# Side-chain changes in a minibinder for a Bet v I/Major latex protein domain

The target is a Bet v I/Major latex protein domain-containing protein from Paniceae.

Target sequence: MVAGNITEEVTTAVSAELLWKATFAGDESALRKVLAGLIDAVEVKGDGGPGSLFTLKFNPAVGAATVLKSRLAARDSAARVISWDEVVVEGGEVAAEQFKSQVVQVKVEPAGAGGCVAKLTVEYERLDGTPLSPVDQAKLMKGYVGFIKKAEENLVARPGEFA

Starting binder: MLMEALDEIERILEEQLKNAIEIFEKAVDLYWEAREAGGPGGEEIAREADRLSKLYIKVINDTRGALYKVRKAKEIVRELERRQ

The two are predicted to dock like this:
């Protein structure tokens, strides 16, 4: 039983290759740098491939979320598609305890003029079996869009650190 | 009274959630240790550790669901107390 599926496209000024390499290709050092200002720490159990557990500890000054623990489900670097389960979500604007499951997918595609589009999909199941309200859908997606926009911000500001 | 009982159930479920997360993380550690060990034995242990980690994702989710229900019940009790 799936209560909802939300898709949002995020347009960025950086290339698909750069966004993918820095954010989604499994390089822990790159991930820490590209999310600097948003997250304070990244911990990885595993080699960064499927089955790895990523723990992100957020900067308390900038958001409601505090800790996110995500299990990588799949990564296809040729297709630039990645998916993961949200196993632990502490904090955030949408109360995590209402979810029975939450699975996130990102696909990164070139978008002309040297930019890219990140297609973000969240599949979730709520305990009462109903979809999120439009307001809560927007709040949930805003967090994930924020990840991508922060990555873009850092890539634009410090391009030599990710080359 | 109702609130006290709900508070106690909530506390027990919070401890269950903490324990389930710990077991999940240890299963993930075991998976990667077994893969590093390799061979037929390591591969078999890795498969079982993977099964255990997936089982405990479900336990975490079900425990979270129980907590949600308890917290909704507490809201009902608080509303009843305000109407007095």
């Amino acid at each position: 039983m799936v209560a909802g599926n939300i898709t949002e496209e995020v347009t960025t000024a950086v290339s698909a290759e750069l966004l993918w390499k820095a954010t989604f290709a499994g390089d822990e050092s790159a991930l820490r740098k590209v999310l600097a200002g948003l997250i304070d720490a990244v911990e990885v159990k595993g080699d960064g491939g499927p089955g790895s557990l990523f723990t992100l500890k957020f900067n308390p000054a900038v958001g409601a979320a505090t800790v996110l623990k995500s299990r990588l489900a799949a990564r296809d670097s040729a297709a630039r598609v990645i998916s993961w389960d949200e196993v632990v979500v502490e904090g955030g604007e949408v109360a995590a305890e209402q979810f029975k499951s939450q699975v996130v997918q990102v696909k990164v595609e070139p978008a002309g003029a040297g930019g890219c589009v990140a297609k973000l999909t969240v599949e979730y199941e709520r305990l009462d079996g109903t979809p999120l309200s439009p307001v809560d859908q927007a709040k949930l997606m805003k967090g994930y869009v924020g990840f991508i926009k922060k990555a873009e911000e850092n890539l634009v500001a410090r391009p030599g650190e990710f080359a | 009274m109702l609130m006290e009982a709900l508070d106690e159930i909530e506390r027990i479920l919070e401890e269950q959630l903490k324990n389930a997360i710990e077991i999940f993380e240890k299963a993930v550690d075991l998976y990667w240790e077994a893969r590093e060990a390799g061979g037929p034995g390591g591969e078999e242990i890795a498969r079982e550790a993977d099964r255990l980690s997936k089982l405990y994702i479900k336990v975490i989710n079900d425990t979270r669901g129980a907590l949600y229900k308890v917290r909704k019940a507490k809201e009902i009790v608080r509303e009843l107390e305000r109407r007095q």

All structures and binding outcomes here are computed predictions, not experimental measurements.

## Phenylalanine 24 to asparagine

Phe24, on the binder's first helix, rests against Leu53 and Val87 in the target's strands. Changing it to asparagine is predicted to yield a far looser binder than the parent, the best design so far. The variant cannot be placed reliably on the target, probably because a small amide covers these greasy side chains poorly.

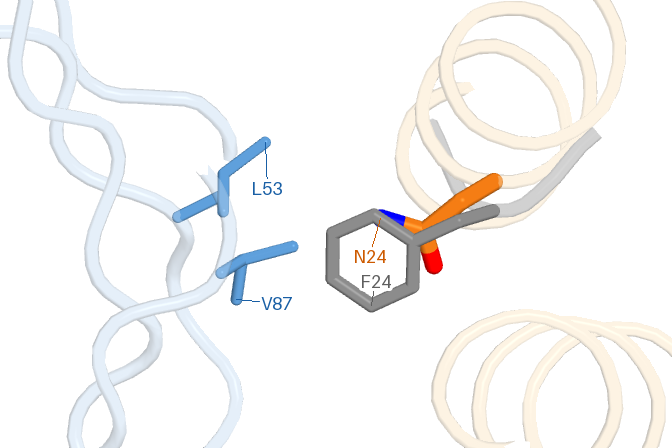
Phenylalanine 24 to asparagine beside Leu53 and Val87, with the old side chain gray, the new one orange and target residues blue. In every panel, a dashed line is a polar contact in that particular model; the description keeps to bonds found in a majority of the models.

## Tryptophan 32 to phenylalanine

Further along that helix, Trp32 lies over the target's Gly46, Asp47, Gly51 and Ser52, hydrogen bonding to the Gly51 backbone. The phenylalanine variant should bind more tightly, and it becomes the parent.

Phe32 covers the same residues without the hydrogen bond. Elsewhere, the binder's Phe24 reaches target Arg71 and its Asp50 forms a salt bridge with that arginine, while its Glu25 loses packing against target Lys69 but keeps their salt bridge. The smaller ring may let the helices settle more favorably.

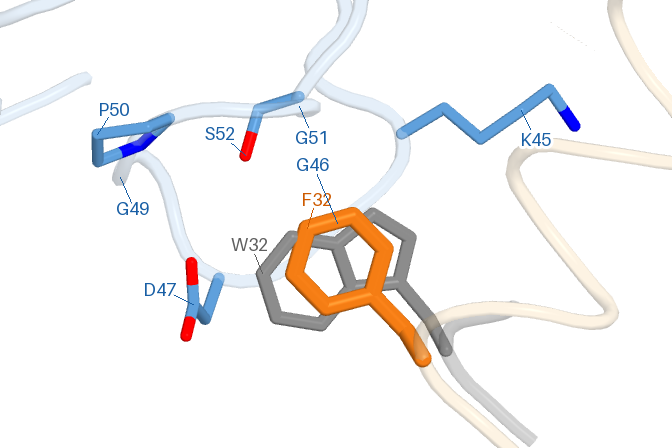
Tryptophan 32 to phenylalanine, with target Lys45 to Asp47 and Gly49 to Ser52.

## Arginine 35 to lysine

Arg35, on the first helix, makes a salt bridge with Asp47 in a target loop. Versus the parent, lysine is predicted to bind about equally well, and it is not kept. Lys35 only grazes Asp47, so the bridge seems to contribute little.

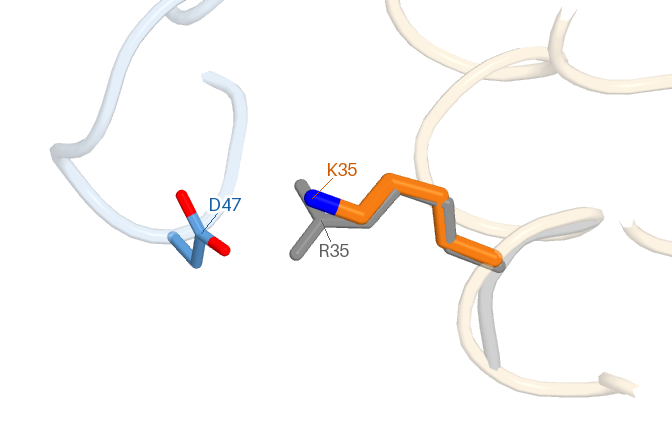
Arginine 35 to lysine, with target Asp47.

## Tyrosine 68 to arginine

On the second helix, Tyr68 leans on the target's Glu97, Gln98 and Leu127. Arginine here yields a binder modelled as roughly equivalent to the parent, so tyrosine stays. Arg68 retains Glu97 and Gln98 but lets go of Leu127; a positive charge near the glutamate may offset that loss.

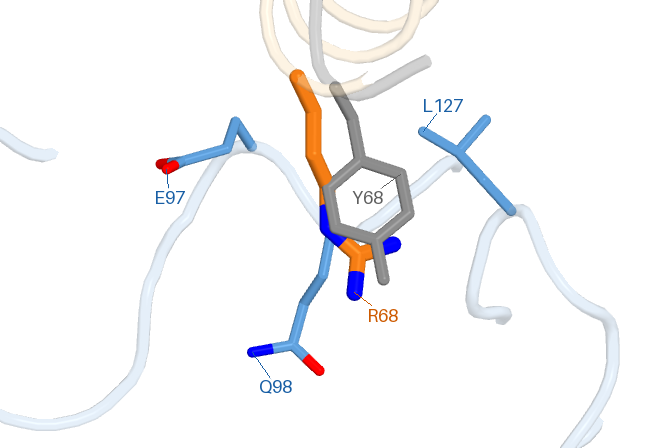
Tyrosine 68 to arginine, with target Glu97, Gln98 and Leu127.

## Glutamate 25 to aspartate

The binder's Glu25 lies along target Lys45 and Leu53 and pairs with Lys69. The aspartate variant should bind much less tightly than the parent. No dependable binding mode emerges, although the charge is unchanged. Glutamate's extra methylene probably supplies both reach and nonpolar contact, and aspartate is also less comfortable in a helix.

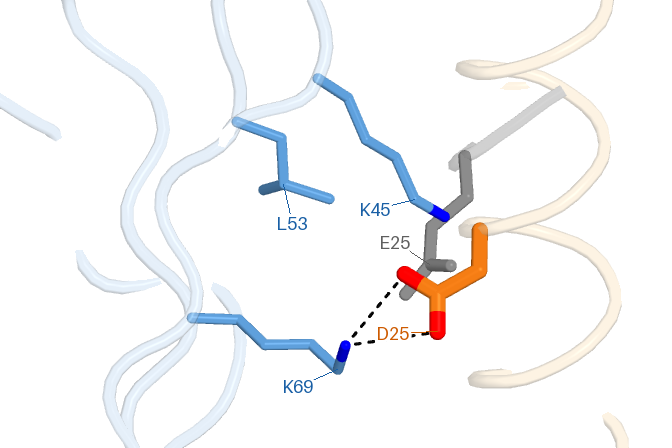
Glutamate 25 to aspartate, with target Lys45, Leu53 and Lys69.

## Glutamate 25 to serine and phenylalanine 32 to asparagine

This variant replaces both the binder's partner for target Lys69 and the ring covering the glycine-rich patch from Gly46 to Ser52. Versus the parent, it is predicted to bind far worse, and its placement is uncertain. Serine lacks glutamate's charge and reach, and asparagine lacks the ring's broad face, so either could be responsible.

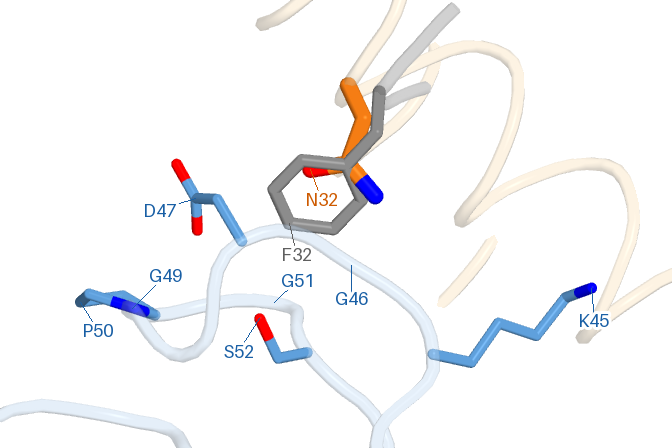
Phenylalanine 32 to asparagine, with target Lys45 to Asp47 and Gly49 to Ser52.

## Valine 28 to aspartate

Val28, on the first helix, sits against target Lys45. Aspartate is expected to yield a much looser binder, and the model finds no convincing complex. An acid beside a lysine might look attractive, but valine probably contacts the lysine's hydrocarbon stem, where a carboxylate would be costly to strip of water.

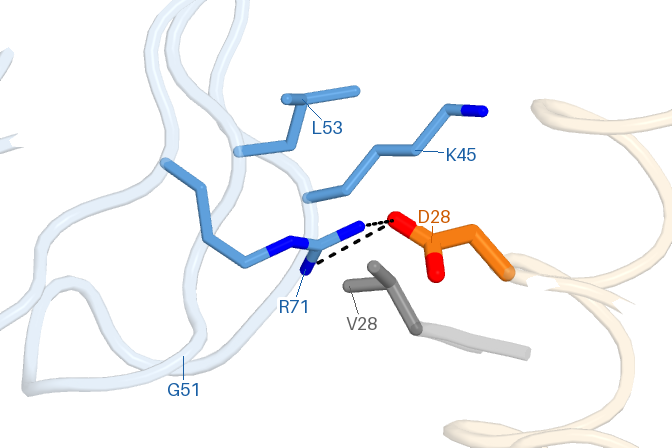
Valine 28 to aspartate, with target Lys45, Gly51, Leu53 and Arg71.

## Isoleucine 21 to phenylalanine and tyrosine 31 to glutamine

On the first helix, Ile21 contacts target Val88, while Tyr31 only brushes Pro50. This variant should bind more tightly than the parent, and both changes carry forward.

Phe21 spans target Val87 and Val88, and Gln31 skims Pro50 and Gly51. On the binder's second helix, Ile57 gains contact with target Arg71, Tyr68 meets Asp128, and Asp62 forms a salt bridge with Lys100. The binder's Glu25 leaves Lys45, and its Asn61 loses a hydrogen bond to the Lys100 backbone. Wider coverage of the valines is a plausible explanation, but neither change is tested alone.

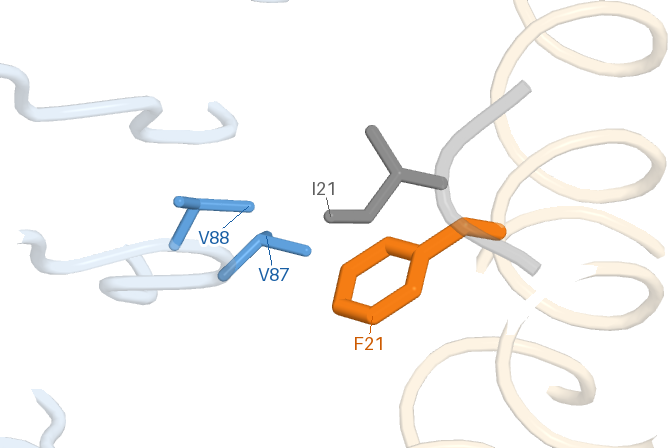
Isoleucine 21 to phenylalanine, with target Val87 and Val88.

## Glutamate 25 to proline and aspartate 62 to glutamine

The binder's Glu25 now touches target Leu53 and pairs with Lys69, while its Asp62 pairs with Lys100. Versus the parent, the double change is predicted to bind far worse.

Both salt bridges disappear. Pro25 contacts Lys45 instead, Gln62 hardly reaches Lys100, and the binder's Phe21 slips off Val87. Proline may also distort the helix, though the two changes' effects cannot be separated.

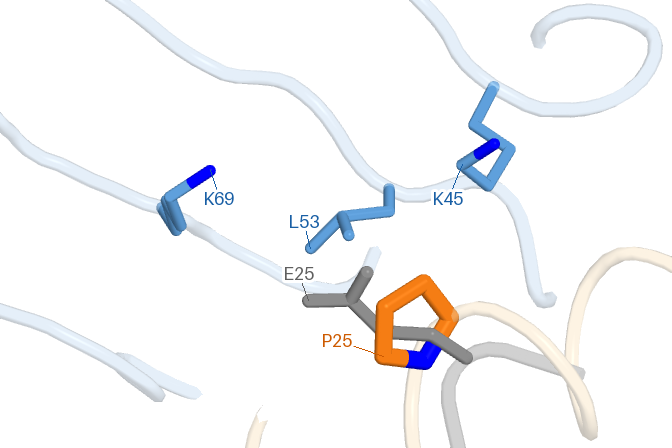
Glutamate 25 to proline, with target Lys45, Leu53 and Lys69.

## Phenylalanine 32 to histidine

The parent's Phe32 covers target Gly46, Asp47, Gly51 and Ser52. Histidine yields a far looser binder in the prediction. His32 keeps Gly46 and Asp47 and hydrogen bonds to the Asp47 backbone, but abandons Gly51 and Ser52. Since tryptophan and phenylalanine both span the patch, broad coverage appears to matter more than a hydrogen bond.

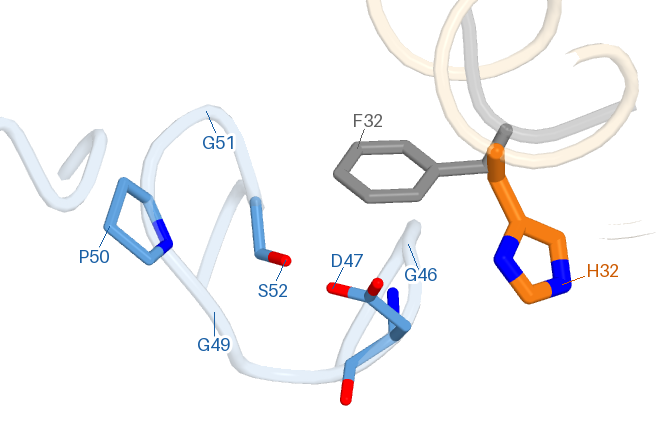
Phenylalanine 32 to histidine, with target Gly46, Asp47 and Gly49 to Ser52.

## Glycine 65 to valine

Gly65, within the second helix, makes only glancing contact with Leu127 in a target loop. The valine variant should bind more tightly, and it becomes the parent. Val65 nestles against both Leu127 and target Lys100, apparently filling space that glycine leaves empty. Replacing a flexible glycine may also steady the helix.

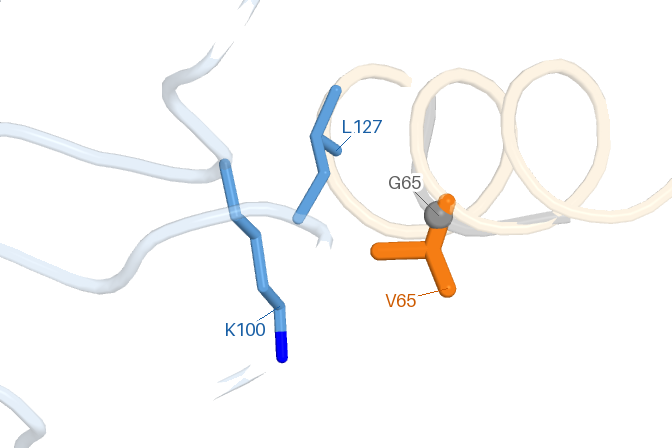
Glycine 65 to valine, with target Lys100 and Leu127.

## Aspartate 29 to glutamate and glutamate 33 to lysine

On the first helix, Asp29 lies against target Lys45 and forms a salt bridge with it; Glu33 has no lasting target contact. Versus the parent, the variant is predicted to bind about equally well and is not adopted. Glu29 preserves both interactions and Lys33 stays clear, suggesting that the flexible Lys45 accommodates either acid.

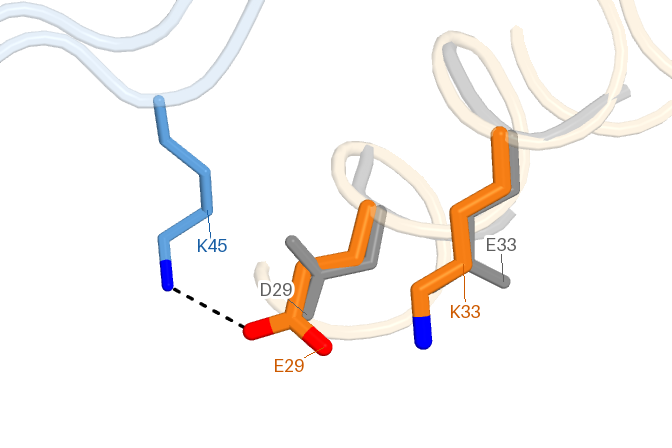
Aspartate 29 to glutamate and glutamate 33 to lysine, with target Lys45.

## Serine 53 to aspartate

The binder's Ser53, on the second helix, sits at the fringe of target Arg71. Aspartate is predicted to yield a much looser binder, with no reliable placement. That slight contact does not explain so large a loss, though the new charge might crowd the binder's Asp50, which already pairs with Arg71.

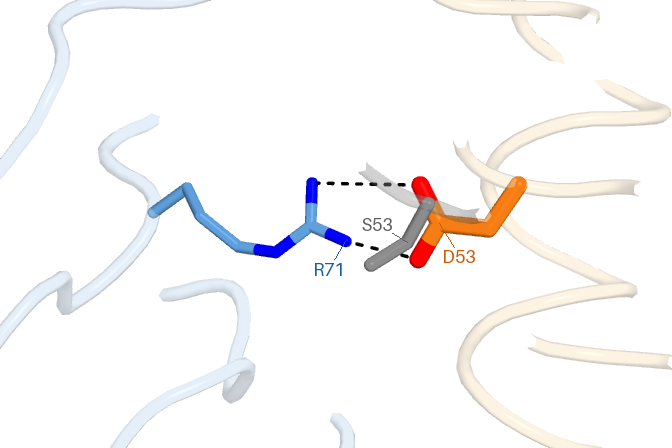
Serine 53 to aspartate, with target Arg71.

## Phenylalanine 24 to glutamate

The parent's Phe24 sits among target Leu53, Arg71 and Val87. The glutamate variant should bind far less tightly, and no trustworthy complex is found. Even with an arginine nearby, the acid fares as asparagine does, which suggests that this site needs nonpolar bulk.

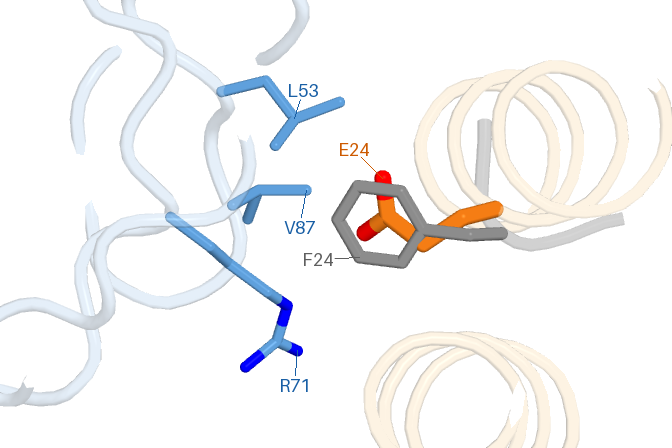
Phenylalanine 24 to glutamate, with target Leu53, Arg71 and Val87.

## Phenylalanine 32 to methionine and isoleucine 57 to glutamine

The binder's Phe32 covers the glycine-rich patch, and its Ile57 contacts target Arg71, Asp85 and Val87. Versus the parent, this pair is expected to bind far worse, leaving the binding mode unresolved. Methionine lacks a flat ring and glutamine brings polarity beside Val87; either or both could account for the loss.

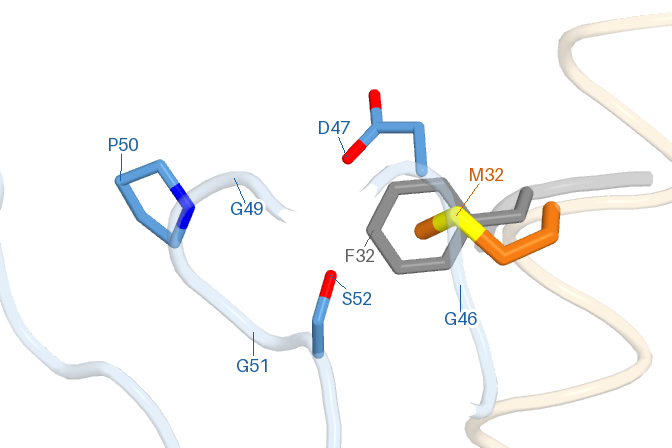
Phenylalanine 32 to methionine, with target Gly46, Asp47 and Gly49 to Ser52.

## Glutamate 33 to lysine

Here the binder's Glu33, which makes no persistent target contact, changes alone. Lysine yields a binder computed to be about equivalent to the parent, and it is not kept. Lys33 also stays off the target, which probably explains why reversing the charge matters so little.

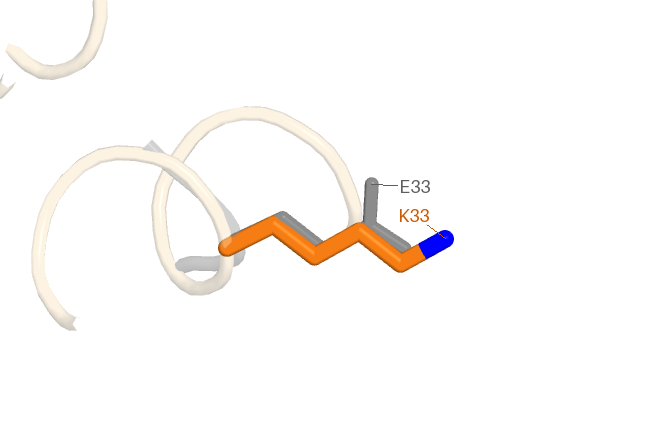
Glutamate 33 to lysine, with no target residue close enough to draw.

## Isoleucine 60 to valine and tyrosine 68 to leucine

On the second helix, Ile60 lightly touches target Val87, and Tyr68 rests on Leu127 and Asp128. The variant should bind much less tightly than the parent.

Val60 loses steady contact, and Leu68 keeps only Leu127. The binder's Glu25, Ile57 and Val65 release target Leu53, Asp85 and Lys100, respectively, although its Phe21 gains Lys69 and its Asn61 regains the Lys100 backbone hydrogen bond. Shortening both side chains may shift the binder's seating, but neither change can be singled out.

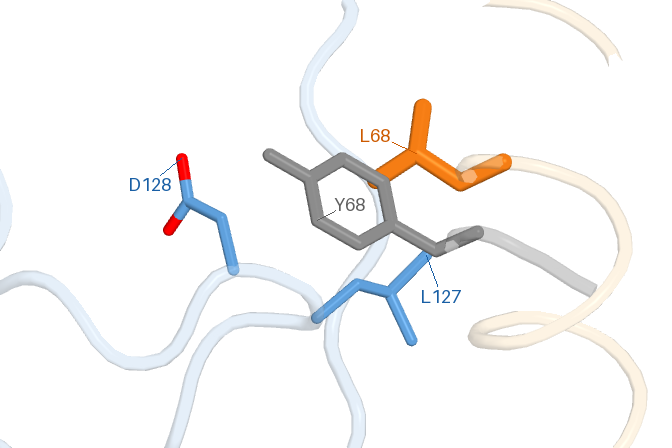
Tyrosine 68 to leucine, with target Leu127 and Asp128.

## The best design and what the target wants

The best design carries isoleucine 21 to phenylalanine, tyrosine 31 to glutamine, tryptophan 32 to phenylalanine and glycine 65 to valine. It is predicted to bind far better than the starting binder, with a confidently modelled interface.

Final binder: MLMEALDEIERILEEQLKNAFEIFEKAVDLQFEAREAGGPGGEEIAREADRLSKLYIKVINDTRVALYKVRKAKEIVRELERRQ

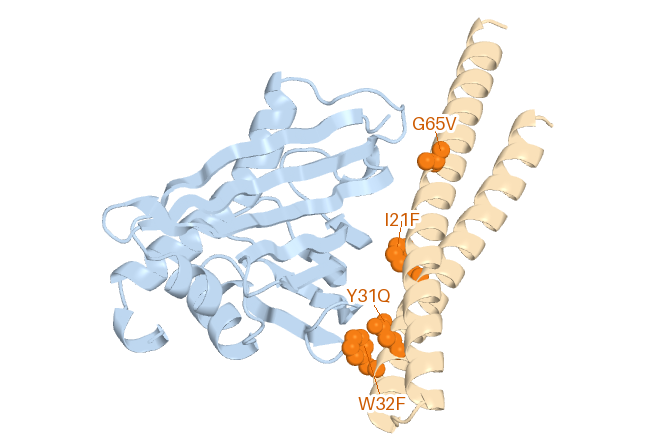
The final complex, with the target pale blue, the binder pale orange and side chains that differ from the start as orange spheres.

The predictions favor nonpolar coverage of the target's strands by the binder's first helix: Phe24 over Leu53, Arg71 and Val87, Val28 against Lys45, and probably Phe21 across Val87 and Val88. At binder position 32 they favor an aromatic ring spanning the glycine-rich patch, phenylalanine more than tryptophan. On the second helix, valine is preferred to glycine at 65, against target Lys100 and Leu127. The binder's Ile57 and Ile60 are worth retaining, though each is changed only in a pair.

Acids suit particular places. The predictions favor glutamate at binder position 25, reaching target Lys69, and accept either acid at 29 opposite Lys45. The binder's Asp50 and Asp62 pair with Arg71 and Lys100, but their individual worth is untested. There is latitude at binder positions 33 and 35, and arginine can stand in for tyrosine at 68.

The predictions disfavor polar replacements for the binder's Phe24, histidine at 32, a shorter acid at 25, and aspartate at 28 or 53. A nearby lysine or arginine on this target is not reason enough to add an acid.